Engineer: What surface does the binder cover on this unannotated protein from Rhodococcus kroppenstedtii? The binder is a 63-residue minibinder, and these are the sequences.

Target: MVEQSASGTFDLGVTERDGVVIVSVFGEVDLVTSHRLAATAIPAAVDAEAGLIIDATEVTFLSSSGLSVLLQAIGAVPAGARSAIVSTHPSVRRVITVSGLDTTIVTTPDVESALRAVRNPR

Starting binder: MSRREESAREFIENLEEVREFYLRLLYDELRRGGSPEEVERILRKMVKVLSLFLEEYEEEQRQ

Modelled complex:
């Protein structure tokens, strides 16, 4: 009877801005909630012809299962389109830095910066 | 399936995703004429991600 506490604080949203698909993630991404993230983010990524942004601004914890789902979504983005991750929470930024993903995938502190990176990769 | 068995299955699945992601990066690097140093750097990033996943898996097994 404990699945409610982890699942009850997790949420997702999908929006589009200038053709770029934005998946907004809220709360903790753990083993259980990562399946919900996958069910939303991977299909959204498949259709993200102008780019994909994973907005993790409100994510407070990111497990390896959550990171694996993010890699799956990024890998599913159509050829020629780009991806970015937005994060601010120290624990999430630490995971991205320790894994070295910040040198592989564009990471930004806000959605506006992510939009610029996805649309105009200078 | 127990919590431990589900955790082990998920760990294996996560390893497969890391492999696929980094193999794609390696393919792209080699297509650009990548040097041995550049290939090594990509492989070292993969090892860092795998190490992170292993540490989390070991912690989950202790619960």
């Amino acid at each position: 009877m404990v699945e409610q506490s982890a699942s009850g604080t997790f949420d997702l949203g999908v929006t589009e801005r200038d053709g770029v698909v934005i998946v907004s993630v809220f709360g903790e991404v753990d083993l259980v909630t990562s399946h919900r993230l996958a069910a939303t983010a991977i299909p959204a990524a498949v259709d993200a012809e102008a780019g994909l942004i994973i907005d993790a601004t409100e994510v407070t914890f990111l497990s390896s299962s959550g990171l694996s789902v993010l890699l799956q979504a990024i890998g599913a983005v159509p050829a020629g389109a780009r991806s970015a991750i937005v994060s601010t929470h120290p624990s999430v930024r630490r995971v991205i830095t320790v894994s070295g993903l910040d040198t592989t995938i564009v990471t930004t502190p806000d959605v506006e910066s992510a939009l610029r990176a996805v649309r105009n990769p200078r | 399936m127990s919590r431990r068995e589900e955790s082990a299955r998920e760990f294996i699945e996560n390893l497969e995703e890391v492999r696929e992601f980094y193999l794609r990066l390696l393919y792209d690097e080699l297509r650009r004429g990548g040097s041995p140093e550049e290939v090594e750097r990509i492989l070292r990033k993969m090892v860092k991600v795998l190490s992170l996943f292993l540490e989390e898996y070991e912690e989950e097994q202790r619960q």

Analyst: It covers a mostly helical patch, with the target's L31 and S63 to S65 at one end, L67, S68, L71 and Q72 across the middle, and S99, T103 and T104 at the other end. Binder positions 3 to 25 lie in its first helix, and 41 to 61 in its second. Every structure and every effect on binding here comes from computation, not experiment.

Engineer: The first trial changes the binder's E to D at position 10, E to K at 17 and E to A at 56. Is the prediction better, worse or a tie?

Analyst: Worse. In the starting design, E10 rests against the target's L31 and S65, E17 meets Q72, and E56 hydrogen-bonds to S64. Alanine cannot make that side-chain bond, but the variant has no reliable pose, so the cause is uncertain.

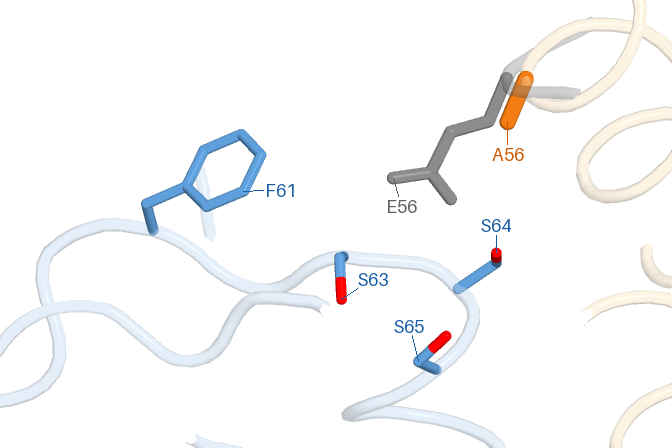
E to A at position 56, laid onto the earlier pose near target S63, S64 and S65, with the old side chain gray, the new orange and target residues blue. Dashes in these pictures mark polar contacts in a single prediction; the text goes by what most predictions agree on, which may be fewer bonds.

Engineer: What is the predicted verdict on R to Q at position 3, N to Y at 14 and E to N at 56?

Analyst: Unfavourable, and again the placement is uncertain. R3 has no lasting contact, while N14 hydrogen-bonds to the target's S65 and S68. A bulky tyrosine may fit poorly there, and asparagine at 56 lacks glutamate's reach and charge.

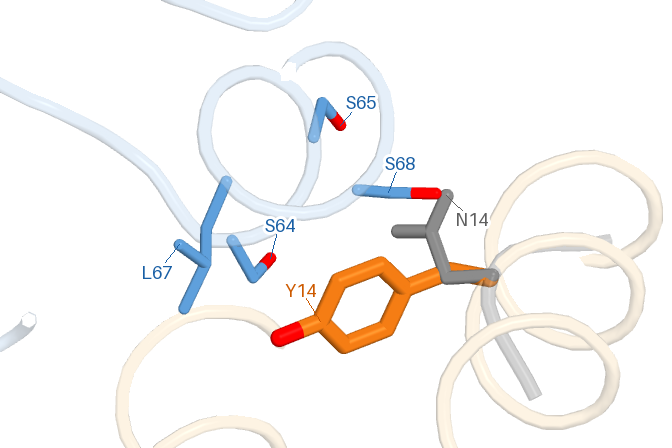
N to Y at position 14, with target S64, S65, L67 and S68.

Engineer: Is K to N at position 45 predicted to improve on the incumbent, still the starting design?

Analyst: Yes, greatly, and it becomes the incumbent. Asparagine keeps lysine's hydrogen bonds to the target's T103 and T104 and also settles against G100. The binder's R41 gains bonds to T103, and its E10 gains one to S65. The shorter, neutral amide plausibly fits this loop more closely and leaves room for the arginine.

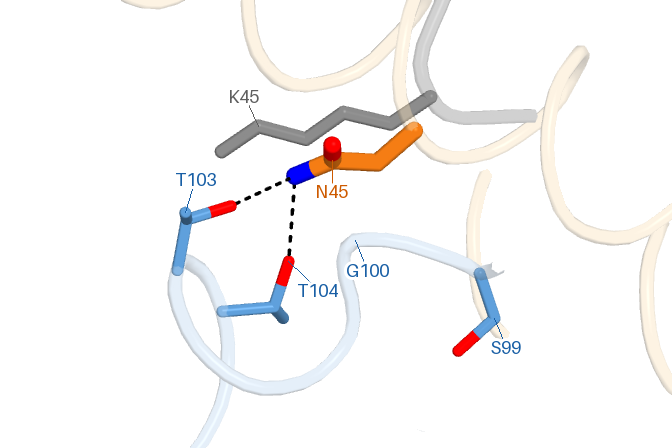
K to N at position 45, with target S99, G100, T103 and T104.

Engineer: With N to H at position 14, I to L at 42 and K to R at 48, is predicted binding preserved, improved or reduced?

Analyst: Sharply reduced. H14 lies against the target's S65 and S68 without asparagine's hydrogen bonds, and the binder's E10 loses its bond to S65. L42 only grazes the target's T104, and R48 meets S99 as lysine does. The lost bonds may matter, but no substitution is isolated.

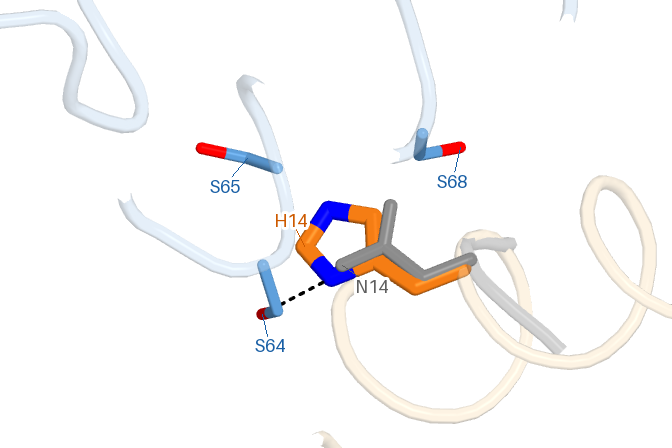
N to H at position 14, with target S64, S65 and S68.

Engineer: Would E to N at position 17, R to N at 41 and E to I at 56 strengthen the modelled grip?

Analyst: No, they weaken it greatly. N17 trades contact with the target's Q72 for a hydrogen bond to S68. However, N41 loses arginine's bonds to T103 and T104, and nonpolar I56 touches S64 without bonding. Losing polar anchors at both ends probably outweighs the gain.

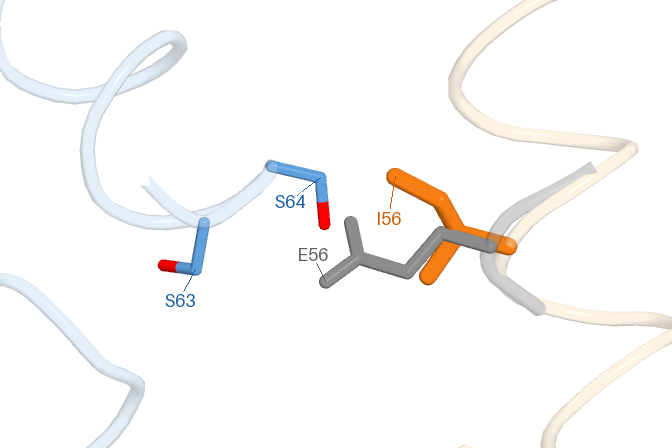
E to I at position 56, with target S63 and S64.

Engineer: Better, worse or tie in the predictions for E to H at position 10, N to Y at 45 and V to H at 49?

Analyst: Much worse, with no dependable pose. The incumbent's N45 and V49 sit against the target's G100 and S99, where two rings could cause crowding. The glutamate bonding to the target's S65 is also gone.

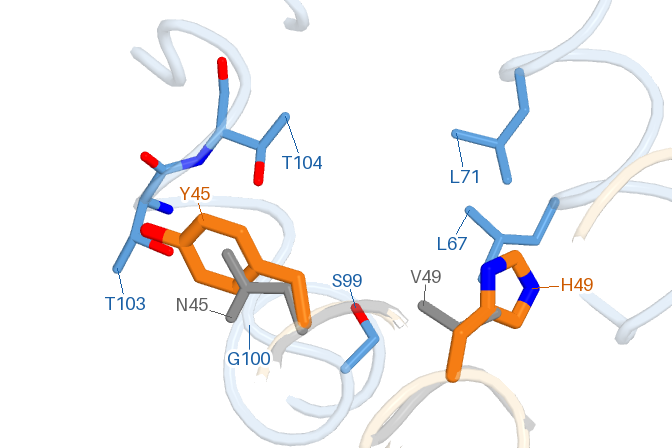
N to Y at position 45 and V to H at 49, laid onto the earlier pose near target S99, G100, T103 and T104.

Engineer: What verdict is computed for E to Q at position 6, E to K at 10 and F to K at 53?

Analyst: Strongly unfavourable, and the binder cannot be placed reliably. The incumbent's E6 and E10 touch the target's L31, and its F53 covers S64, L67 and S68. Reversing one charge and putting another beside a leucine are both plausible costs.

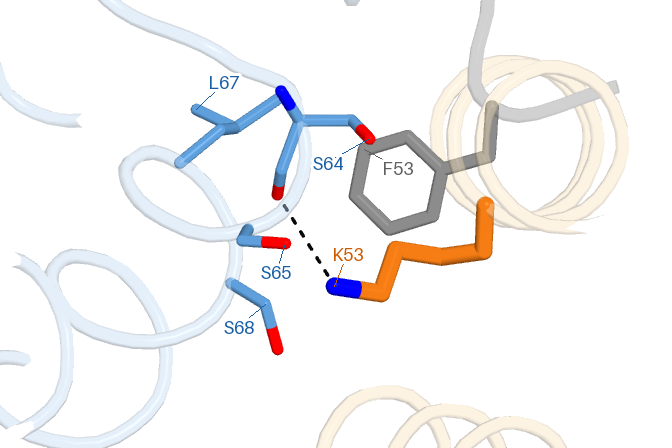
F to K at position 53, with target S64, S65, L67 and S68.

Engineer: Do E to V at position 6, F to L at 53 and Q to L at 61 make a predicted improvement?

Analyst: No, a large step backward. V6 loses the target's L31, L53 keeps only S64, and position 61 stays out of contact. The binder's E10 switches its bond from S65 to H35, while its V18 and V49 pick up S68 and L67. These mixed changes identify no single cause.

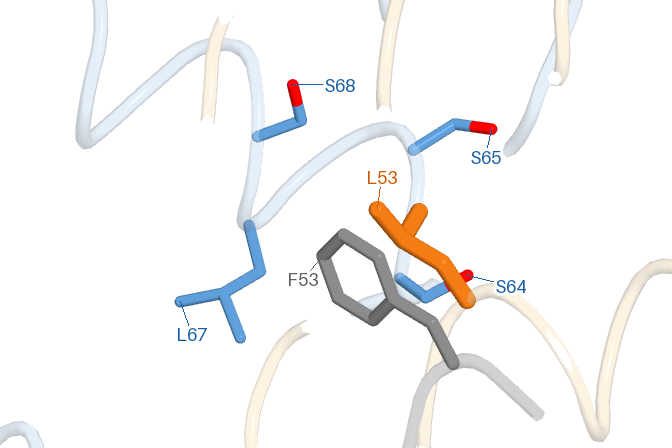
F to L at position 53, with target S64, S65, L67 and S68.

Engineer: What happens to expected binding with E to Y at position 13, N to H at 14 and V to T at 49?

Analyst: It improves, and all three enter the incumbent. Y13 lies against the target's Q72 and hydrogen-bonds to it, where glutamate has no stable contact. H14 now bonds to S68, and T49 adds a hydroxyl that bonds to the S99 backbone. The binder's E10 moves from S65 to H35. Histidine at 14 also appears in a losing trial, so its value may depend on its companions.

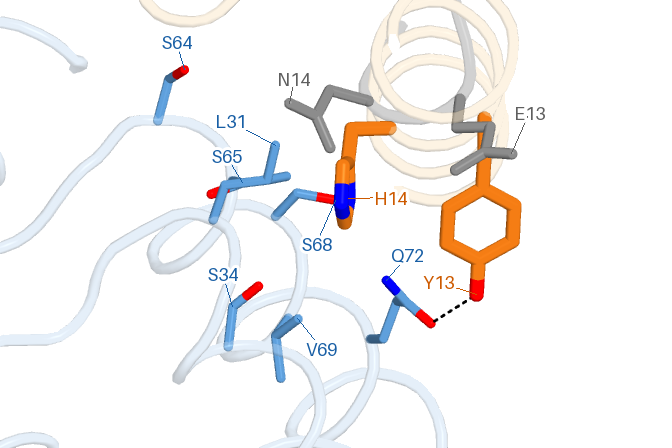
N to H at position 14 and E to Y at 13, with target S65, S68 and Q72.

Engineer: Would E to K at position 10, E to D at 17 and T to S at 49 tighten the predicted hold?

Analyst: No, it is far weaker, with no trustworthy pose. The incumbent's E10 bonds to the target's H35, which lysine may suit less well. The other substitutions trim side chains that meet the target's Q72 and S99.

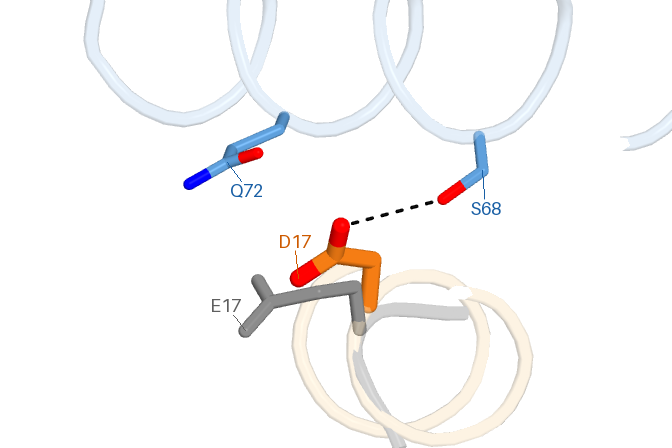
E to D at position 17, with target S68 and Q72.

Engineer: How would you tag the prediction for E to R at position 10, K to F at 48 and L to F at 52?

Analyst: Far worse. F48 adds the target's G100 to S99, and F52 spreads from V98 and S99 onto S64, L67 and V95. Yet R10 loses the bond to H35, and the binder's R41 loses a bond to T103. The extra aromatic packing apparently fails to compensate.

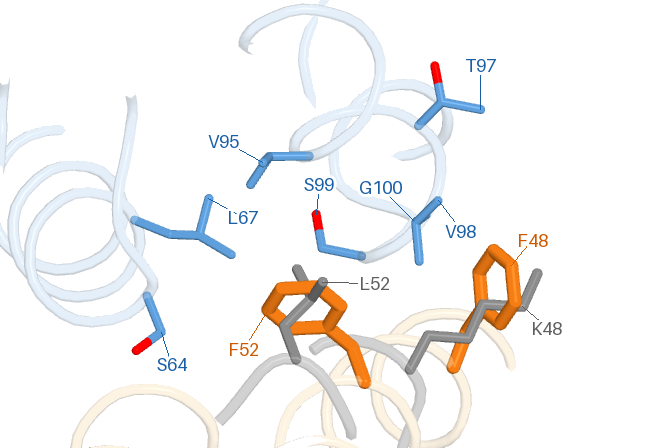
L to F at position 52 and K to F at 48, with target L67, V95, V98, S99 and G100.

Engineer: And the predicted verdict on S to L at position 7, E to A at 17 and F to L at 53?

Analyst: Favourable, and all three are carried forward. L7 just brushes the target's L31, which the binder's F11 now contacts, and A17 still meets Q72. The backbones of the binder's L52 and L53 bond to S64, and its H14 to the S65 backbone, although its T49 loses the S99 bond. Smaller side chains may permit closer seating, but leucine at 53 also appears in a losing trial, so the credit stays shared.

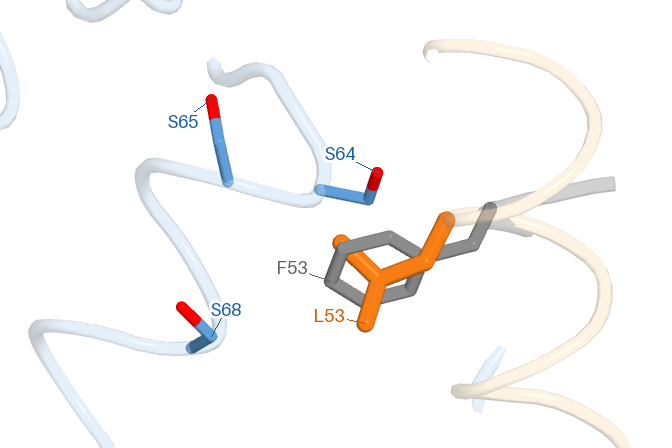
F to L at position 53, with target S64, S65 and S68.

Engineer: Are F to Q at position 11, F to L at 21 and L to M at 53 expected to beat the incumbent?

Analyst: No, they fall far behind. Q11 loses the target's L31. F21 spans L71, I74, T104 and I105, whereas leucine reaches only L71. Position 53 loses its backbone bond to S64, and the binder's R41 loses bonds to T103 and T104. That largely nonpolar patch seems to want a broad ring.

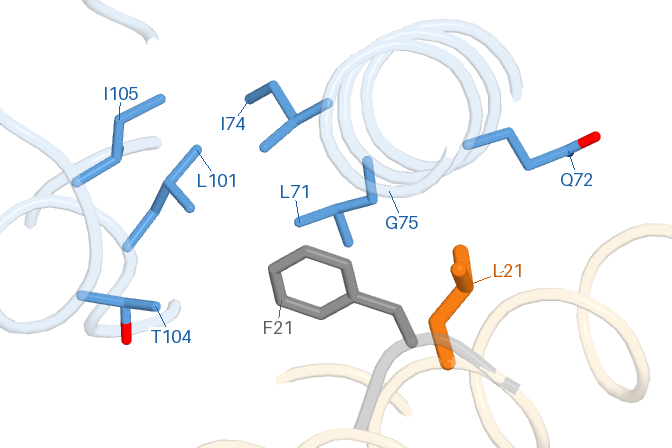
F to L at position 21, with target L71, I74, T104 and I105.

Engineer: Does E to Y at position 56 preserve, improve or reduce computed binding?

Analyst: It reduces it. Glutamate bonds to both the side chains and backbones of the target's S64 and S65. Tyrosine gives those up for a bond to the L31 backbone and packing against L31, S63 and S65, while the binder's F11 loses L31. This lone substitution suggests that a carboxylate suits the serines better than a ring does.

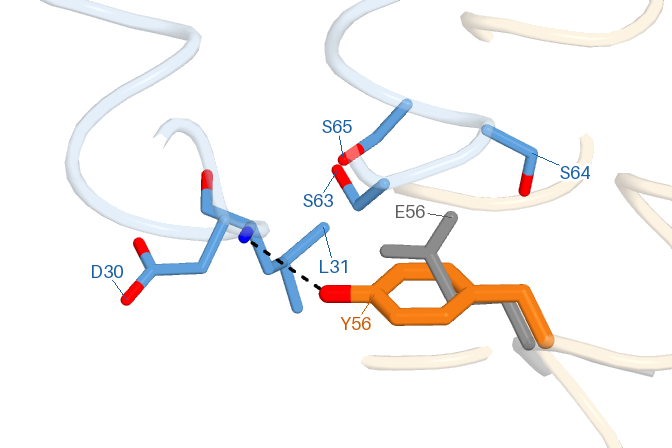
E to Y at position 56, with target L31, S63, S64 and S65.

Engineer: Would F to N at position 21, Y to N at 22 and N to G at 45 strengthen predicted binding?

Analyst: No, they weaken it severely, and no convincing pose emerges. The ring covering the target's L71 and I74 goes, as does the amide bonding to G100 and T103. Y22 only skims the target, though it may support the binder's fold.

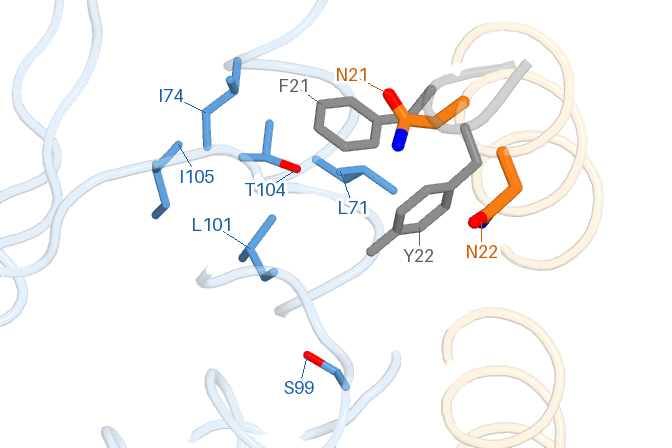
F to N at position 21 and Y to N at 22, with target L71, I74, L101, T104 and I105.

Engineer: Is the prediction better, worse or level for R to H at position 41, N to K at 45 and T to H at 49?

Analyst: Much worse. H41 loses arginine's hold on the target's T103 and T104. K45 keeps a T103 bond but loses the one to the G100 backbone. H49 gains a bond to the S64 backbone and firmer contact with L67, S68 and L71, seemingly too little to offset those losses.

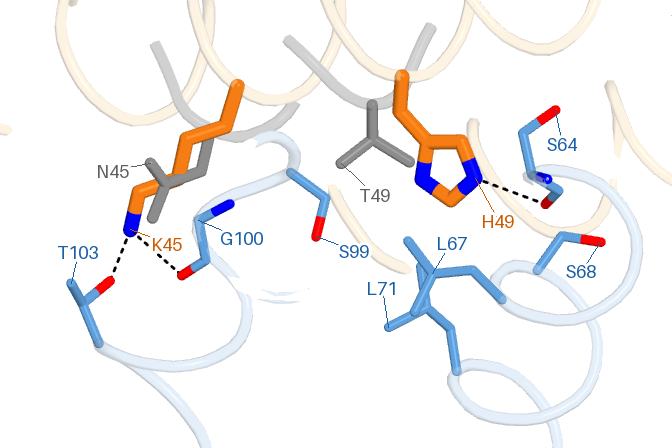
N to K at position 45 and T to H at 49, with target S64, L67, L71, G100 and T103.

Engineer: What verdict do the predictions give R to N at position 41, K to R at 48 and E to W at 56?

Analyst: Strongly unfavourable. N41 keeps a bond to the target's T103 but none to T104, and R48 still meets S99. W56 lies against L31, S64 and S65 without glutamate's hydrogen bonds. Bulk again seems a poor replacement for polar pairing.

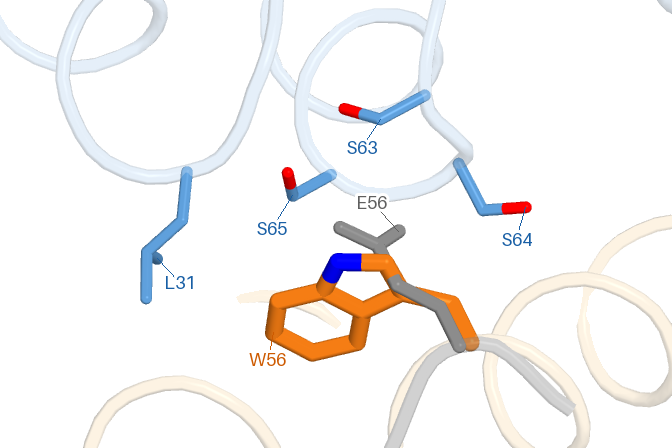
E to W at position 56, with target L31, S63, S64 and S65.

Engineer: Which design comes out best overall?

Analyst: The incumbent, carrying L7, Y13, H14, A17, N45, T49 and L53. It is predicted to bind far better than the start, with a confidently modelled interface.

Final binder: MSRREELAREFIYHLEAVREFYLRLLYDELRRGGSPEEVERILRNMVKTLSLLLEEYEEEQRQ

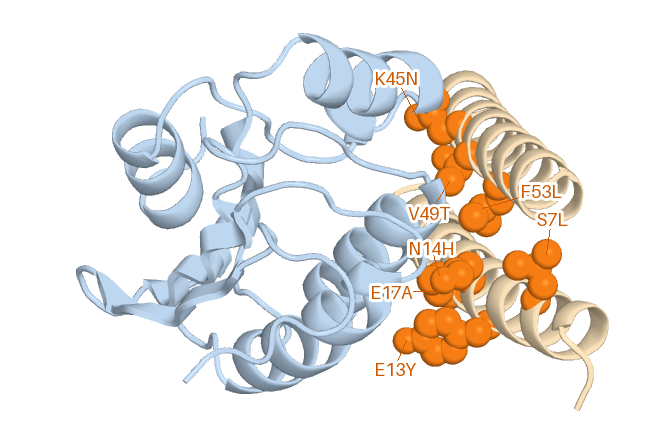
The whole final complex, with the target pale blue, the binder pale orange and side chains that differ from the start as orange spheres.

Engineer: So what does this target want from a binder?

Analyst: The predictions favor a hydrophobic centre between polar anchors. The binder's F21 supplies a broad ring for the target's L71, I74 and I105. At one end, a compact amide at binder position 45 and a long arginine at 41 engage the target's G100, T103 and T104. At the other, a glutamate at binder position 56 pairs with the target's S64 and S65. The choices at 45 and 56 have the firmest support, since each is changed alone.

Evidence from combined substitutions also favors binder E10 facing the target's H35, F11 against L31, Y13 against Q72 and H14 against S68, with small A17 and the leucines at 52 and 53 alongside. The predictions argue against positive charge at binder position 10, shrinking 21 or 41, restoring lysine at 45, and trading the hydrogen bonds at 56 for bulk.